# Side-chain replacements in an antibody Fv against N-alpha-acetyltransferase 38

The target is N-alpha-acetyltransferase 38, the NatC auxiliary subunit from Schizosaccharomyces pombe.

Target sequence: MENGEILLTSWLNRSVHIEIFDERKFIGKFLCTDREGAAILSNTTEYNKGFSRALGLVVIPGKHIKSFSVRA

Starting Fv: VH: EVQLVQSGAEVKKPGASVKVSCKASGYTFTDYAMHWVRQAPGQGLEWIGYIVPEFGLTTYRRKFQGRVTMTADTSTSTVYMELSSLRSEDTAVYYCARGEGPDPGTGGIAYWGQGTLVTVSS VL: DVQVTQSPSSLSASVGDRVTITCRSSQSIDPNNPFSTLSWYLHKPGKAPQLLIYEVSKRFSGVPDRFSGSGSGTDFTLTISSLQPEDFATYYCQQNYGTVYTFGQGTKVEIK

In silico complex, binder last:
């Protein structure tokens, strides 16, 4: 299909859901990624089993990402 | 049109649990957070928490943490709120309500169910 | 925890009157933070609450022009420019702070 770079640019400013391996989950707007695969989000909320906190800019290292979903 | 239809009134004894359902229609169920808000007799509105149905993400007001559980069934477009260890002060009308926009934790609460009366008495 | 206080707790007014309700919060609204905002609701006995104003001053769909919201920082106002018979109700402000929603205690608007 398309290469990964074209697909990522189509996701810019989209709302995304990210789960990391320690089971924390994030919803935020996808701003960019770096060469090492980190996800950089704005307007981000972190969720952990009925607790949440609103965060601003968040960098999630690619090695910690268990799943990545683009929200509609 | 957006519709939220809740389960019927409940009478419970102190110490029991109650589970209220809220069936959504007229929009894409998984795109919006669902809130729960209650009103005790003679009191104002009190926010309980919300669920993001797509991923089962929840946040609760601190006073309800540990007593409230919200779940969603995407196959039936239904959210549930379960409140345990009921006390007389939990007597209230419980509303489900959808946020006005798709970003959870932002904006106002735009679309409301009809309410479910939960009575806790010995 | 955010505290949100309305004043007055009740008022009496006639059809055609200009009505003003104020809302004060213990936490300032940051206009650059989408998790930091304020909304207004109308609630009649036996009916579900109705959203009137969101994001401080934006009217929700179908809300008449006589309703307006204003304010900044910790102090906010709902104004009804010419009270109509259907406007006798209890009004609530509600602040978002982070992911937490907090309602004021309500203001009952009664017919004089």
């Amino acid at each position: 299909m398309e290469n990964g770079e074209i697909l990522l640019t189509s996701w810019l400013n989209r709302s995304v859901h990210i789960e990391i391996f320690d089971e924390r989950k994030f919803i935020g707007k996808f701003l960019c990624t770096d060469r090492e695969g980190a996800a950089i989000l704005s307007n981000t909320t972190e969720y952990n089993k009925g607790f949440s906190r609103a965060l601003g800019l968040v960098v999630i290292p690619g090695k910690h990402i268990k799943s990545f979903s683009v929200r509609a | 049109e957006v519709q939220l239809v809740q389960s019927g009134a409940e009478v419970k004894k102190p110490g029991a649990s109650v589970k209220v359902s809220c069936k959504a229609s007229g929009y894409t169920f998984t795109d919006y957070a669902m809130h729960w808000v209650r009103q005790a007799p003679g009191q104002g509105l009190e926010w309980i928490g919300y669920i993001v149905p797509e991923f089962g993400l929840t946040t609760y007001r601190r006073k309800f943490q540990g007593r409230v559980t919200m779940t969603a069934d995407t196959s039936t477009s239904t959210v549930y709120m379960e409140l345990s260890s009921l006390r007389s002060e939990d007597t209230a009308v419980y509303y489900c309500a959808r946020g006005e926009g798709p970003d959870p934790g932002t904006g106002g609460i735009a679309y409301w169910g009809q309410g479910t009366l939960v009575t806790v008495s010995s | 925890d955010v505290q949100v206080t309305q004043s007055p707790s009740s008022l009496s007014a006639s059809v055609g009157d200009r009505v003003t309700i104020t809302c004060r919060s213990s936490q300032s609204i940051d206009p650059n933070n989408p998790f930091s905002t304020l909304s207004w609701y109308l609630h009649k006995p036996g009916k579900a609450p109705q959203l009137l104003i969101y994001e401080v001053s934006k009217r929700f769909s179908g809300v008449p022009d006589r309703f307006s919201g204003s304010g900044s920082g910790t102090d906010f106002t709902l104004t009804i420019s010419s009270l109509q018979p259907e406007d006798f109700a209890t009004y609530y402000c509600q602040q978002n702070y982070g992911t937490v929603y907090t309602f004021g205690q309500g203001t009952k608007v009664e017919i004089k």

Residues are numbered sequentially along each chain, without an antibody numbering scheme. Every structure here is a computational prediction, and every outcome comes from scoring its interface rather than from measurement.

The site lies mostly on target strands. From CDR-H2, heavy-chain Leu57 rests against target Lys25, Ile27 and Tyr47, while heavy-chain Phe55 meets target His17 and Arg71. Heavy-chain Glu54 forms a salt bridge with that arginine. The heavy-chain framework reaches target Gly50 and Phe51, and the light chain touches target Asn43, Ser52 and Ala54.

Each design makes one replacement in the parent, meaning the best design so far.

## Heavy-chain Y50F

Y50F in CDR-H2 leaves predicted binding about the same. Heavy-chain Tyr50 both packs against target Tyr47 and hydrogen-bonds to it. Phenylalanine keeps the packing without the hydroxyl, which suggests that this hydrogen bond adds little on balance. The starting Fv remains the parent.

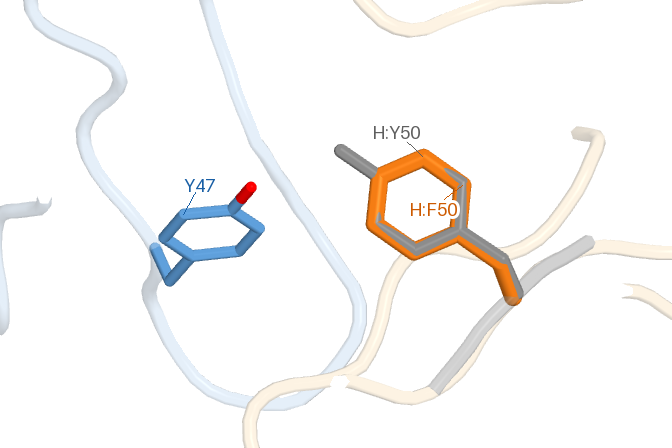
Heavy-chain Y50F beside target Tyr47, with the old side chain gray, the new one orange and target residues blue. The close-ups each come from a single predicted structure, whose polar contacts are dashed; a bond that most other predictions lack is treated as absent in the text.

## Heavy-chain L57I

With L57I in CDR-H2, predicted binding is far weaker. Heavy-chain Leu57 lies against target Lys25, Ile27 and Tyr47, whereas the isoleucine design cannot be placed reliably on the target. The two side chains are equal in size and similarly hydrophobic, so shape may matter here, though the uncertain structure cannot show how.

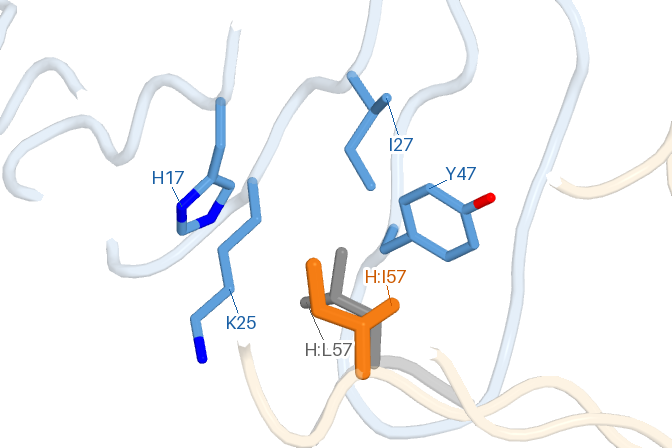
Heavy-chain L57I with target His17, Lys25, Ile27 and Tyr47.

## Light-chain F35T

F35T in CDR-L1 is superior by the score. Light-chain Phe35 touches target Asn43 and Ala54, while the smaller threonine makes no lasting contact. Light-chain Pro34 also leaves target Asn43, and heavy-chain Phe55 gains packing against target Ile27. These shifts do not clearly explain the gain. This design becomes the parent.

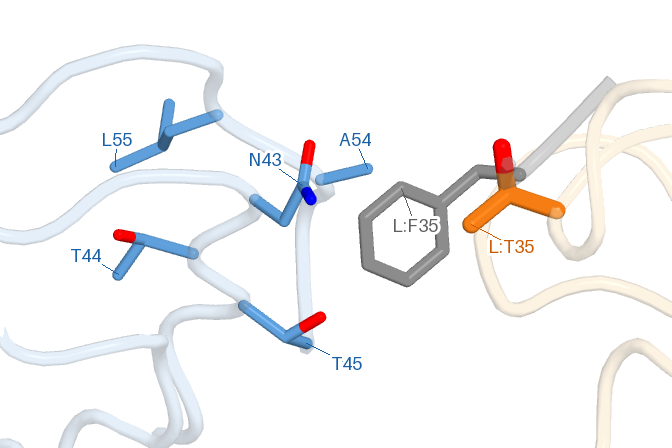
Light-chain F35T with target Asn43, Thr44, Thr45, Ala54 and Leu55.

## Light-chain G98N

The modelled interface is neither better nor worse for G98N in CDR-L3. Light-chain Gly98 only grazes target Ala54, and the asparagine amide can hydrogen-bond to that residue's backbone. Meanwhile, heavy-chain Thr58 loses its bond to the backbone of target Gly50, so gains and losses may cancel. The parent keeps glycine.

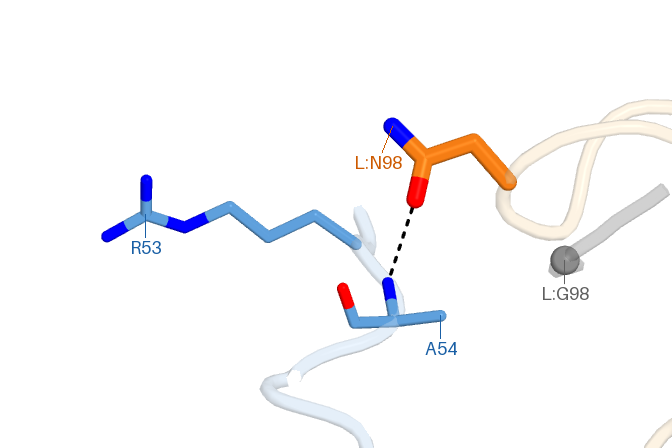
Light-chain G98N near target Arg53 and Ala54.

## Heavy-chain T30S

T30S in CDR-H1 scores about level with the parent. Neither threonine nor serine holds a consistent contact with the target, so removing a methyl group here plausibly matters little. The replacement is not carried forward.

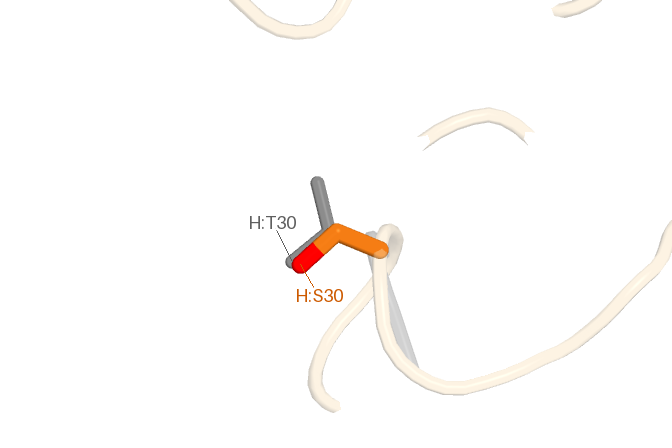
Heavy-chain T30S, with no target residue near enough to draw.

## Heavy-chain A33D

Predicted binding holds steady with A33D in CDR-H1. Heavy-chain Ala33 has no regular partner on the target, and aspartate finds none for its negative charge. Small rearrangements elsewhere bring no net benefit, and alanine stays.

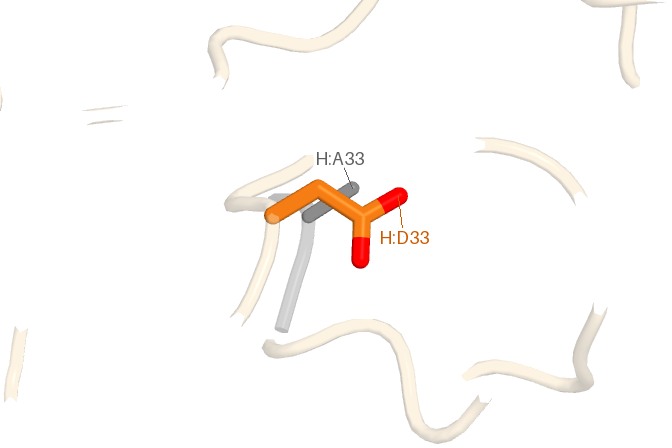
Heavy-chain A33D, with no target residue within drawing range.

## Heavy-chain T59S

T59S in CDR-H2 makes little difference to the score. Heavy-chain Thr59 hydrogen-bonds to target Ser52 and packs against it. Serine preserves the hydroxyl and the bond but gives up the packing, so the methyl group appears dispensable. The parent is unchanged.

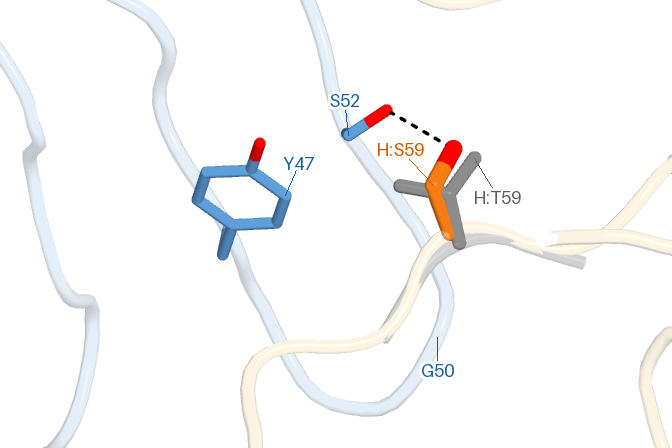
Heavy-chain T59S with target Tyr47, Gly50 and Ser52.

## Heavy-chain Y50L

The modelled interface deteriorates with Y50L in CDR-H2. Leucine keeps neither the hydrogen bond nor the packing that heavy-chain Tyr50 makes with target Tyr47. Lost contact need not be the whole cause, since a short, forked side chain may also sit poorly in the space left by a flat ring. Tyrosine is retained.

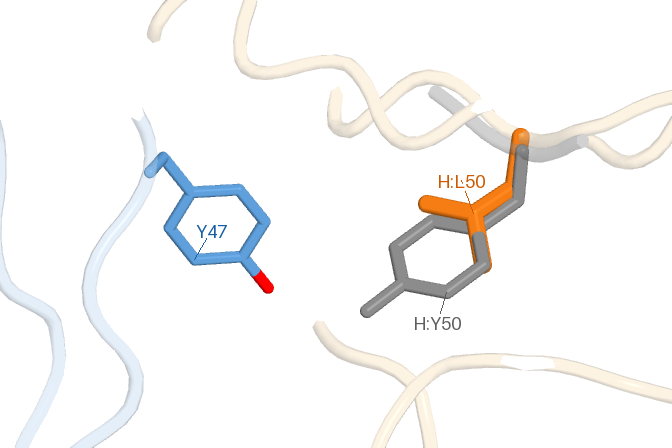
Heavy-chain Y50L beside target Tyr47.

## Heavy-chain T58Y

With T58Y in CDR-H2, predicted binding is stronger. Heavy-chain Thr58 hydrogen-bonds to the backbone of target Gly50, whereas tyrosine lies against the target loop at Lys49 and Gly50. The neighbouring heavy-chain Thr59 now bonds to that backbone instead.

Glycine leaves its backbone accessible and lysine has a long aliphatic stem, both suitable surfaces for a ring. The benefit may come from covering this loop while its backbone still has a polar partner. T58Y joins light-chain F35T in the parent.

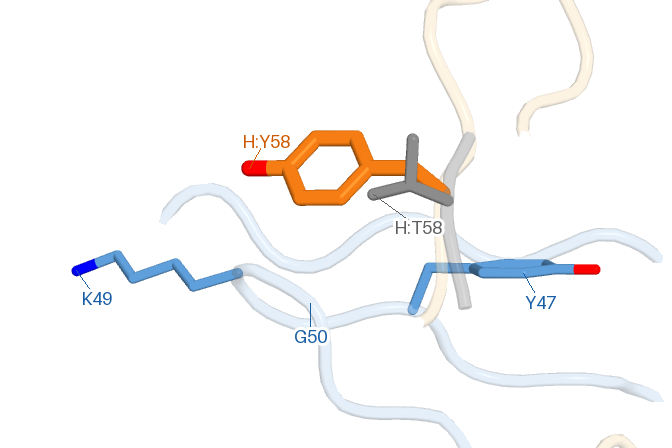
Heavy-chain T58Y with target Tyr47, Lys49 and Gly50.

## Heavy-chain Y50M

Y50M in CDR-H2 is roughly equal to the new parent by the score. Methionine, like leucine, loses the hydrogen bond and packing with target Tyr47, so those contacts alone cannot explain the leucine result. A flexible, unbranched chain may be easier to accommodate, although the two designs also have different parents. Heavy-chain Tyr50 stays.

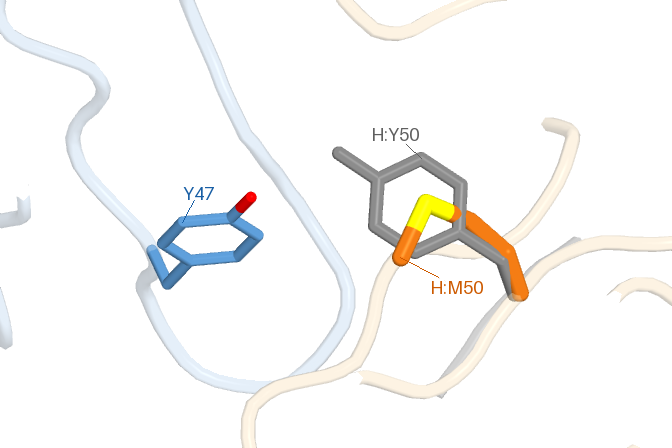
Heavy-chain Y50M beside target Tyr47.

## Heavy-chain G56W

G56W in CDR-H2 gives weaker predicted binding. Despite its size, tryptophan only brushes target Lys25, just as glycine does. Nearby, heavy-chain Glu54 loses its salt bridge to target Arg71, and heavy-chain Thr59 loses its bond to target Gly50. New hydrogen bonds form at target Arg71 and Ala72, but the bulky ring may disturb the loop more than they can repay. The replacement is dropped.

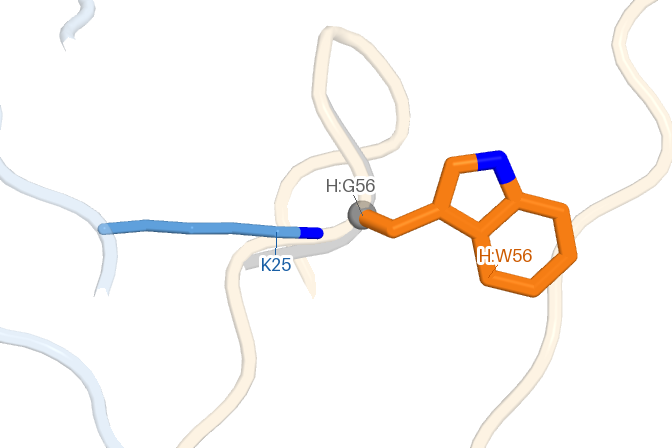
Heavy-chain G56W near target Lys25.

## Heavy-chain E54Q

E54Q in CDR-H2 is inferior by the score. Heavy-chain Glu54 forms a salt bridge with target Arg71, while glutamine makes only glancing contact with target Arg71 and Ala72. Because glutamine has nearly the same shape but no charge, the comparison points to the charge as the useful feature. The parent keeps glutamate.

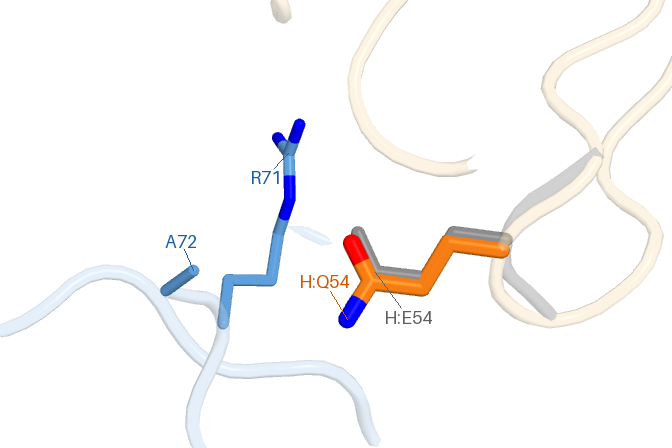
Heavy-chain E54Q with target Arg71 and Ala72.

## Heavy-chain L57H

The modelled interface deteriorates sharply with L57H in CDR-H2. Leucine's packing against target Lys25, Ile27 and Tyr47 gives way to a complex with no trustworthy arrangement. A flat, polar imidazole is probably a poor match for the largely nonpolar surface that leucine covers. The design is set aside.

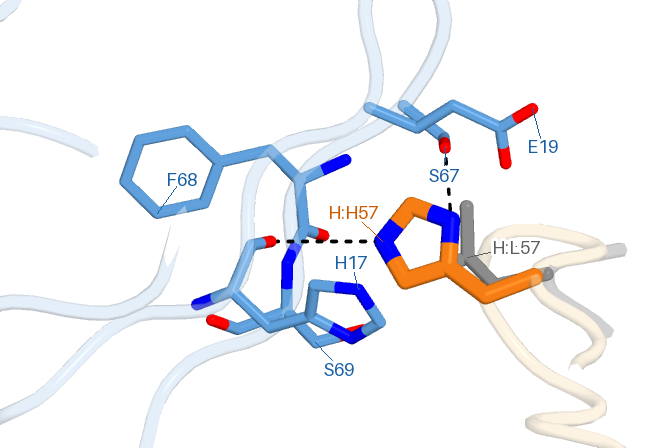
Heavy-chain L57H, with the old binder superimposed on the new pose, near target His17, Glu19, Ser67, Phe68 and Ser69.

## Heavy-chain F55Y

Predicted binding is weaker after F55Y in CDR-H2. Heavy-chain Phe55 packs against target His17, Ser69 and Arg71, and its backbone hydrogen-bonds to target Lys25. Tyrosine keeps all of these except the Ser69 contact, and heavy-chain Asp103 loses a salt bridge to target Arg71. The added hydroxyl may shift the ring or be costly to bury. Phenylalanine remains.

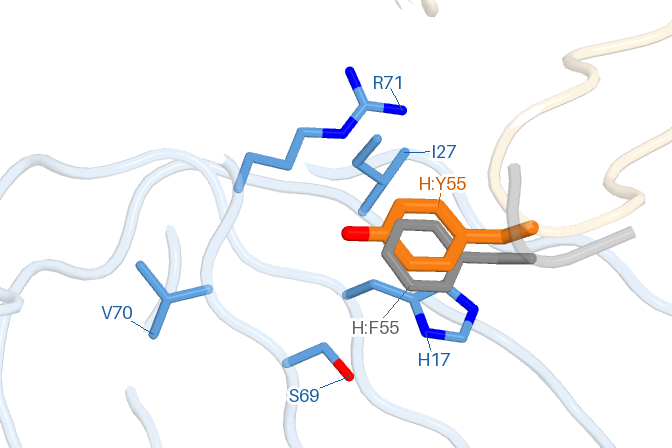
Heavy-chain F55Y among target His17, Ile27, Ser69, Val70 and Arg71.

## Light-chain T35F

T35F restores the original CDR-L1 residue, and predicted binding is essentially unchanged. Where threonine has no lasting contact, the ring again meets target Asn43 and Ala54, but heavy-chain Phe55 and Asp103 lose their contacts with target Arg71. The earlier advantage of threonine may therefore depend on the rest of the interface. The parent keeps light-chain Thr35.

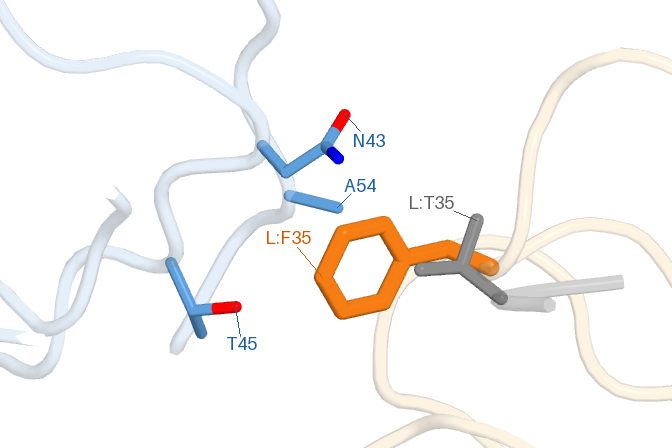
Light-chain T35F with target Asn43, Thr45 and Ala54.

## Light-chain T99H

By the score, T99H in CDR-L3 is inferior to the parent. Light-chain Thr99 packs against target Ser52 and hydrogen-bonds to it. Histidine instead bonds to target Thr45 and rests against it and target Ala54. Heavy-chain contacts also rearrange, with Asp103 losing its salt bridge to target Arg71. The small hydroxyl side chain seems the better fit, and it stays.

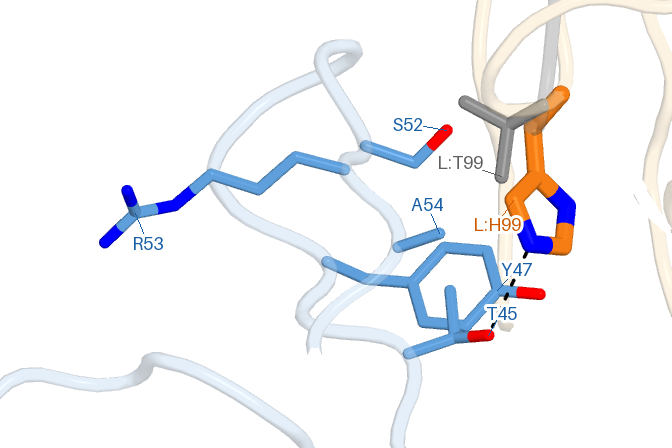
Light-chain T99H with target Thr45, Tyr47, Ser52, Arg53 and Ala54.

## Heavy-chain L57T

L57T in CDR-H2 weakens predicted binding. Threonine still reaches leucine's partners, target Lys25, Ile27 and Tyr47, but being shorter and more polar it probably covers them less well. Heavy-chain Phe55 also loses its contacts with target Lys25 and Ser69, and the salt bridge from heavy-chain Glu54 to target Arg71 passes to heavy-chain Asp31. Touching the same residues does not guarantee the same fit, and the parent keeps leucine.

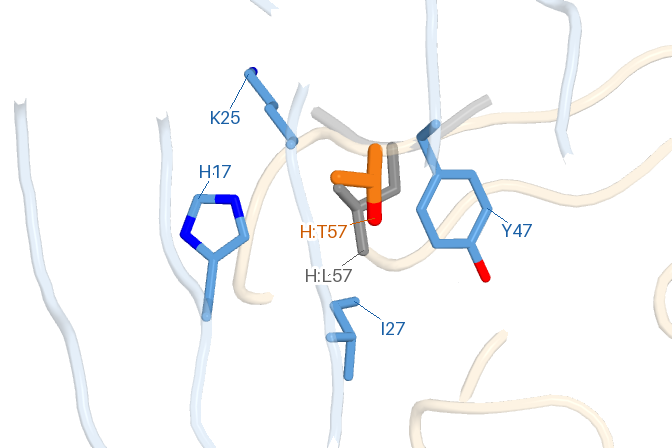
Heavy-chain L57T with target His17, Lys25, Ile27 and Tyr47.

## Heavy-chain G56V

The modelled interface improves with G56V in CDR-H2. Valine, like glycine, merely skims target Lys25, and heavy-chain Phe55 loses its packing against target Arg71, so the contacts do not account for the gain. One possibility is that valine steadies the loop without the bulk of tryptophan. G56V is carried into the parent.

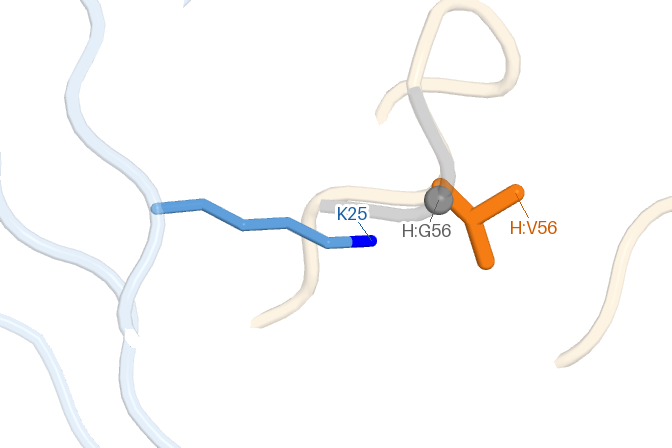
Heavy-chain G56V near target Lys25.

## Heavy-chain P102W

With P102W in CDR-H3, predicted binding is much weaker. Heavy-chain Pro102 rests against target Arg71, whereas tryptophan spreads across target Ser15, Val16, His17, Ile27, Ser69, Val70 and Arg71. However, heavy-chain Glu54 and Asp103 both lose their salt bridges to that arginine. The wider packing apparently cannot make up for these charge pairs, and removing proline may also loosen the loop. The replacement is not kept.

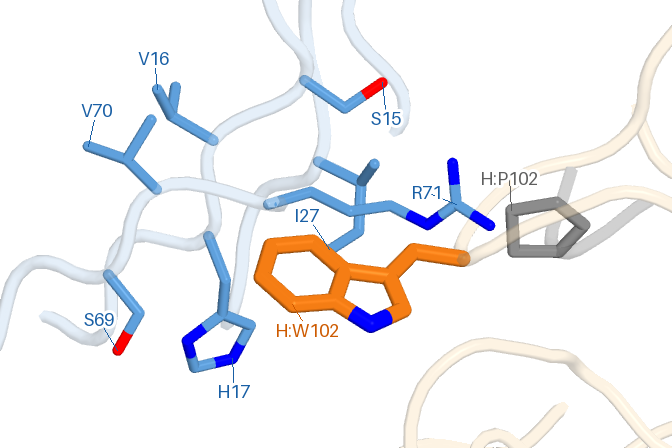
Heavy-chain P102W with target Ser15, Val16, His17, Ile27, Ser69, Val70 and Arg71.

## Light-chain F35T with heavy-chain T58Y and G56V

The best design overall carries light-chain F35T, heavy-chain T58Y and heavy-chain G56V. Its predicted binding is far stronger than that of the starting Fv, and its interface is modelled with moderate confidence.

Final Fv: VH: EVQLVQSGAEVKKPGASVKVSCKASGYTFTDYAMHWVRQAPGQGLEWIGYIVPEFVLYTYRRKFQGRVTMTADTSTSTVYMELSSLRSEDTAVYYCARGEGPDPGTGGIAYWGQGTLVTVSS VL: DVQVTQSPSSLSASVGDRVTITCRSSQSIDPNNPTSTLSWYLHKPGKAPQLLIYEVSKRFSGVPDRFSGSGSGTDFTLTISSLQPEDFATYYCQQNYGTVYTFGQGTKVEIK

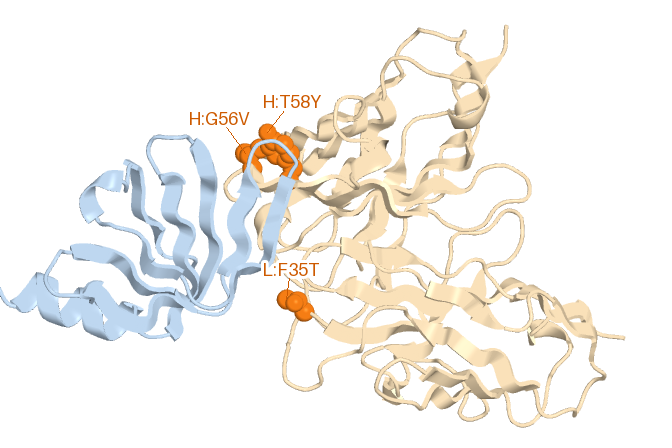
The whole final complex, with the target pale blue, the binder pale orange and the side chains from light-chain F35T and heavy-chain G56V and T58Y as orange spheres.

## What this target wants from a binder

The predictions favor an interface built around CDR-H2. Its most sensitive tested position is heavy-chain Leu57, against target Lys25, Ile27 and Tyr47, where leucine is preferred to threonine and strongly preferred to isoleucine or histidine. Nearby, at target His17 and Ser69, heavy-chain Phe55 does better than tyrosine.

At target Arg71, the predictions favor negative charge, supplied by heavy-chain Glu54 and Asp103 with heavy-chain Pro102 packed alongside. Of these acids, only Glu54 is tested directly. At the target's Lys49–Gly50 loop, they favor the ring of heavy-chain Tyr58, with heavy-chain Thr59 and Tyr60 bonding to the target backbone. Target Ser52 pairs with small hydroxyl side chains: light-chain Thr99, and threonine or serine at heavy-chain position 59.

Heavy-chain position 56 favors valine over glycine, for reasons the contacts leave open. Heavy-chain position 50 accepts tyrosine, phenylalanine or methionine but fares worse with leucine, and light-chain position 35 needs no target contact. The predictions argue against tryptophan at heavy-chain positions 56 and 102 and histidine at light-chain position 99, where added bulk comes at the expense of established polar contacts.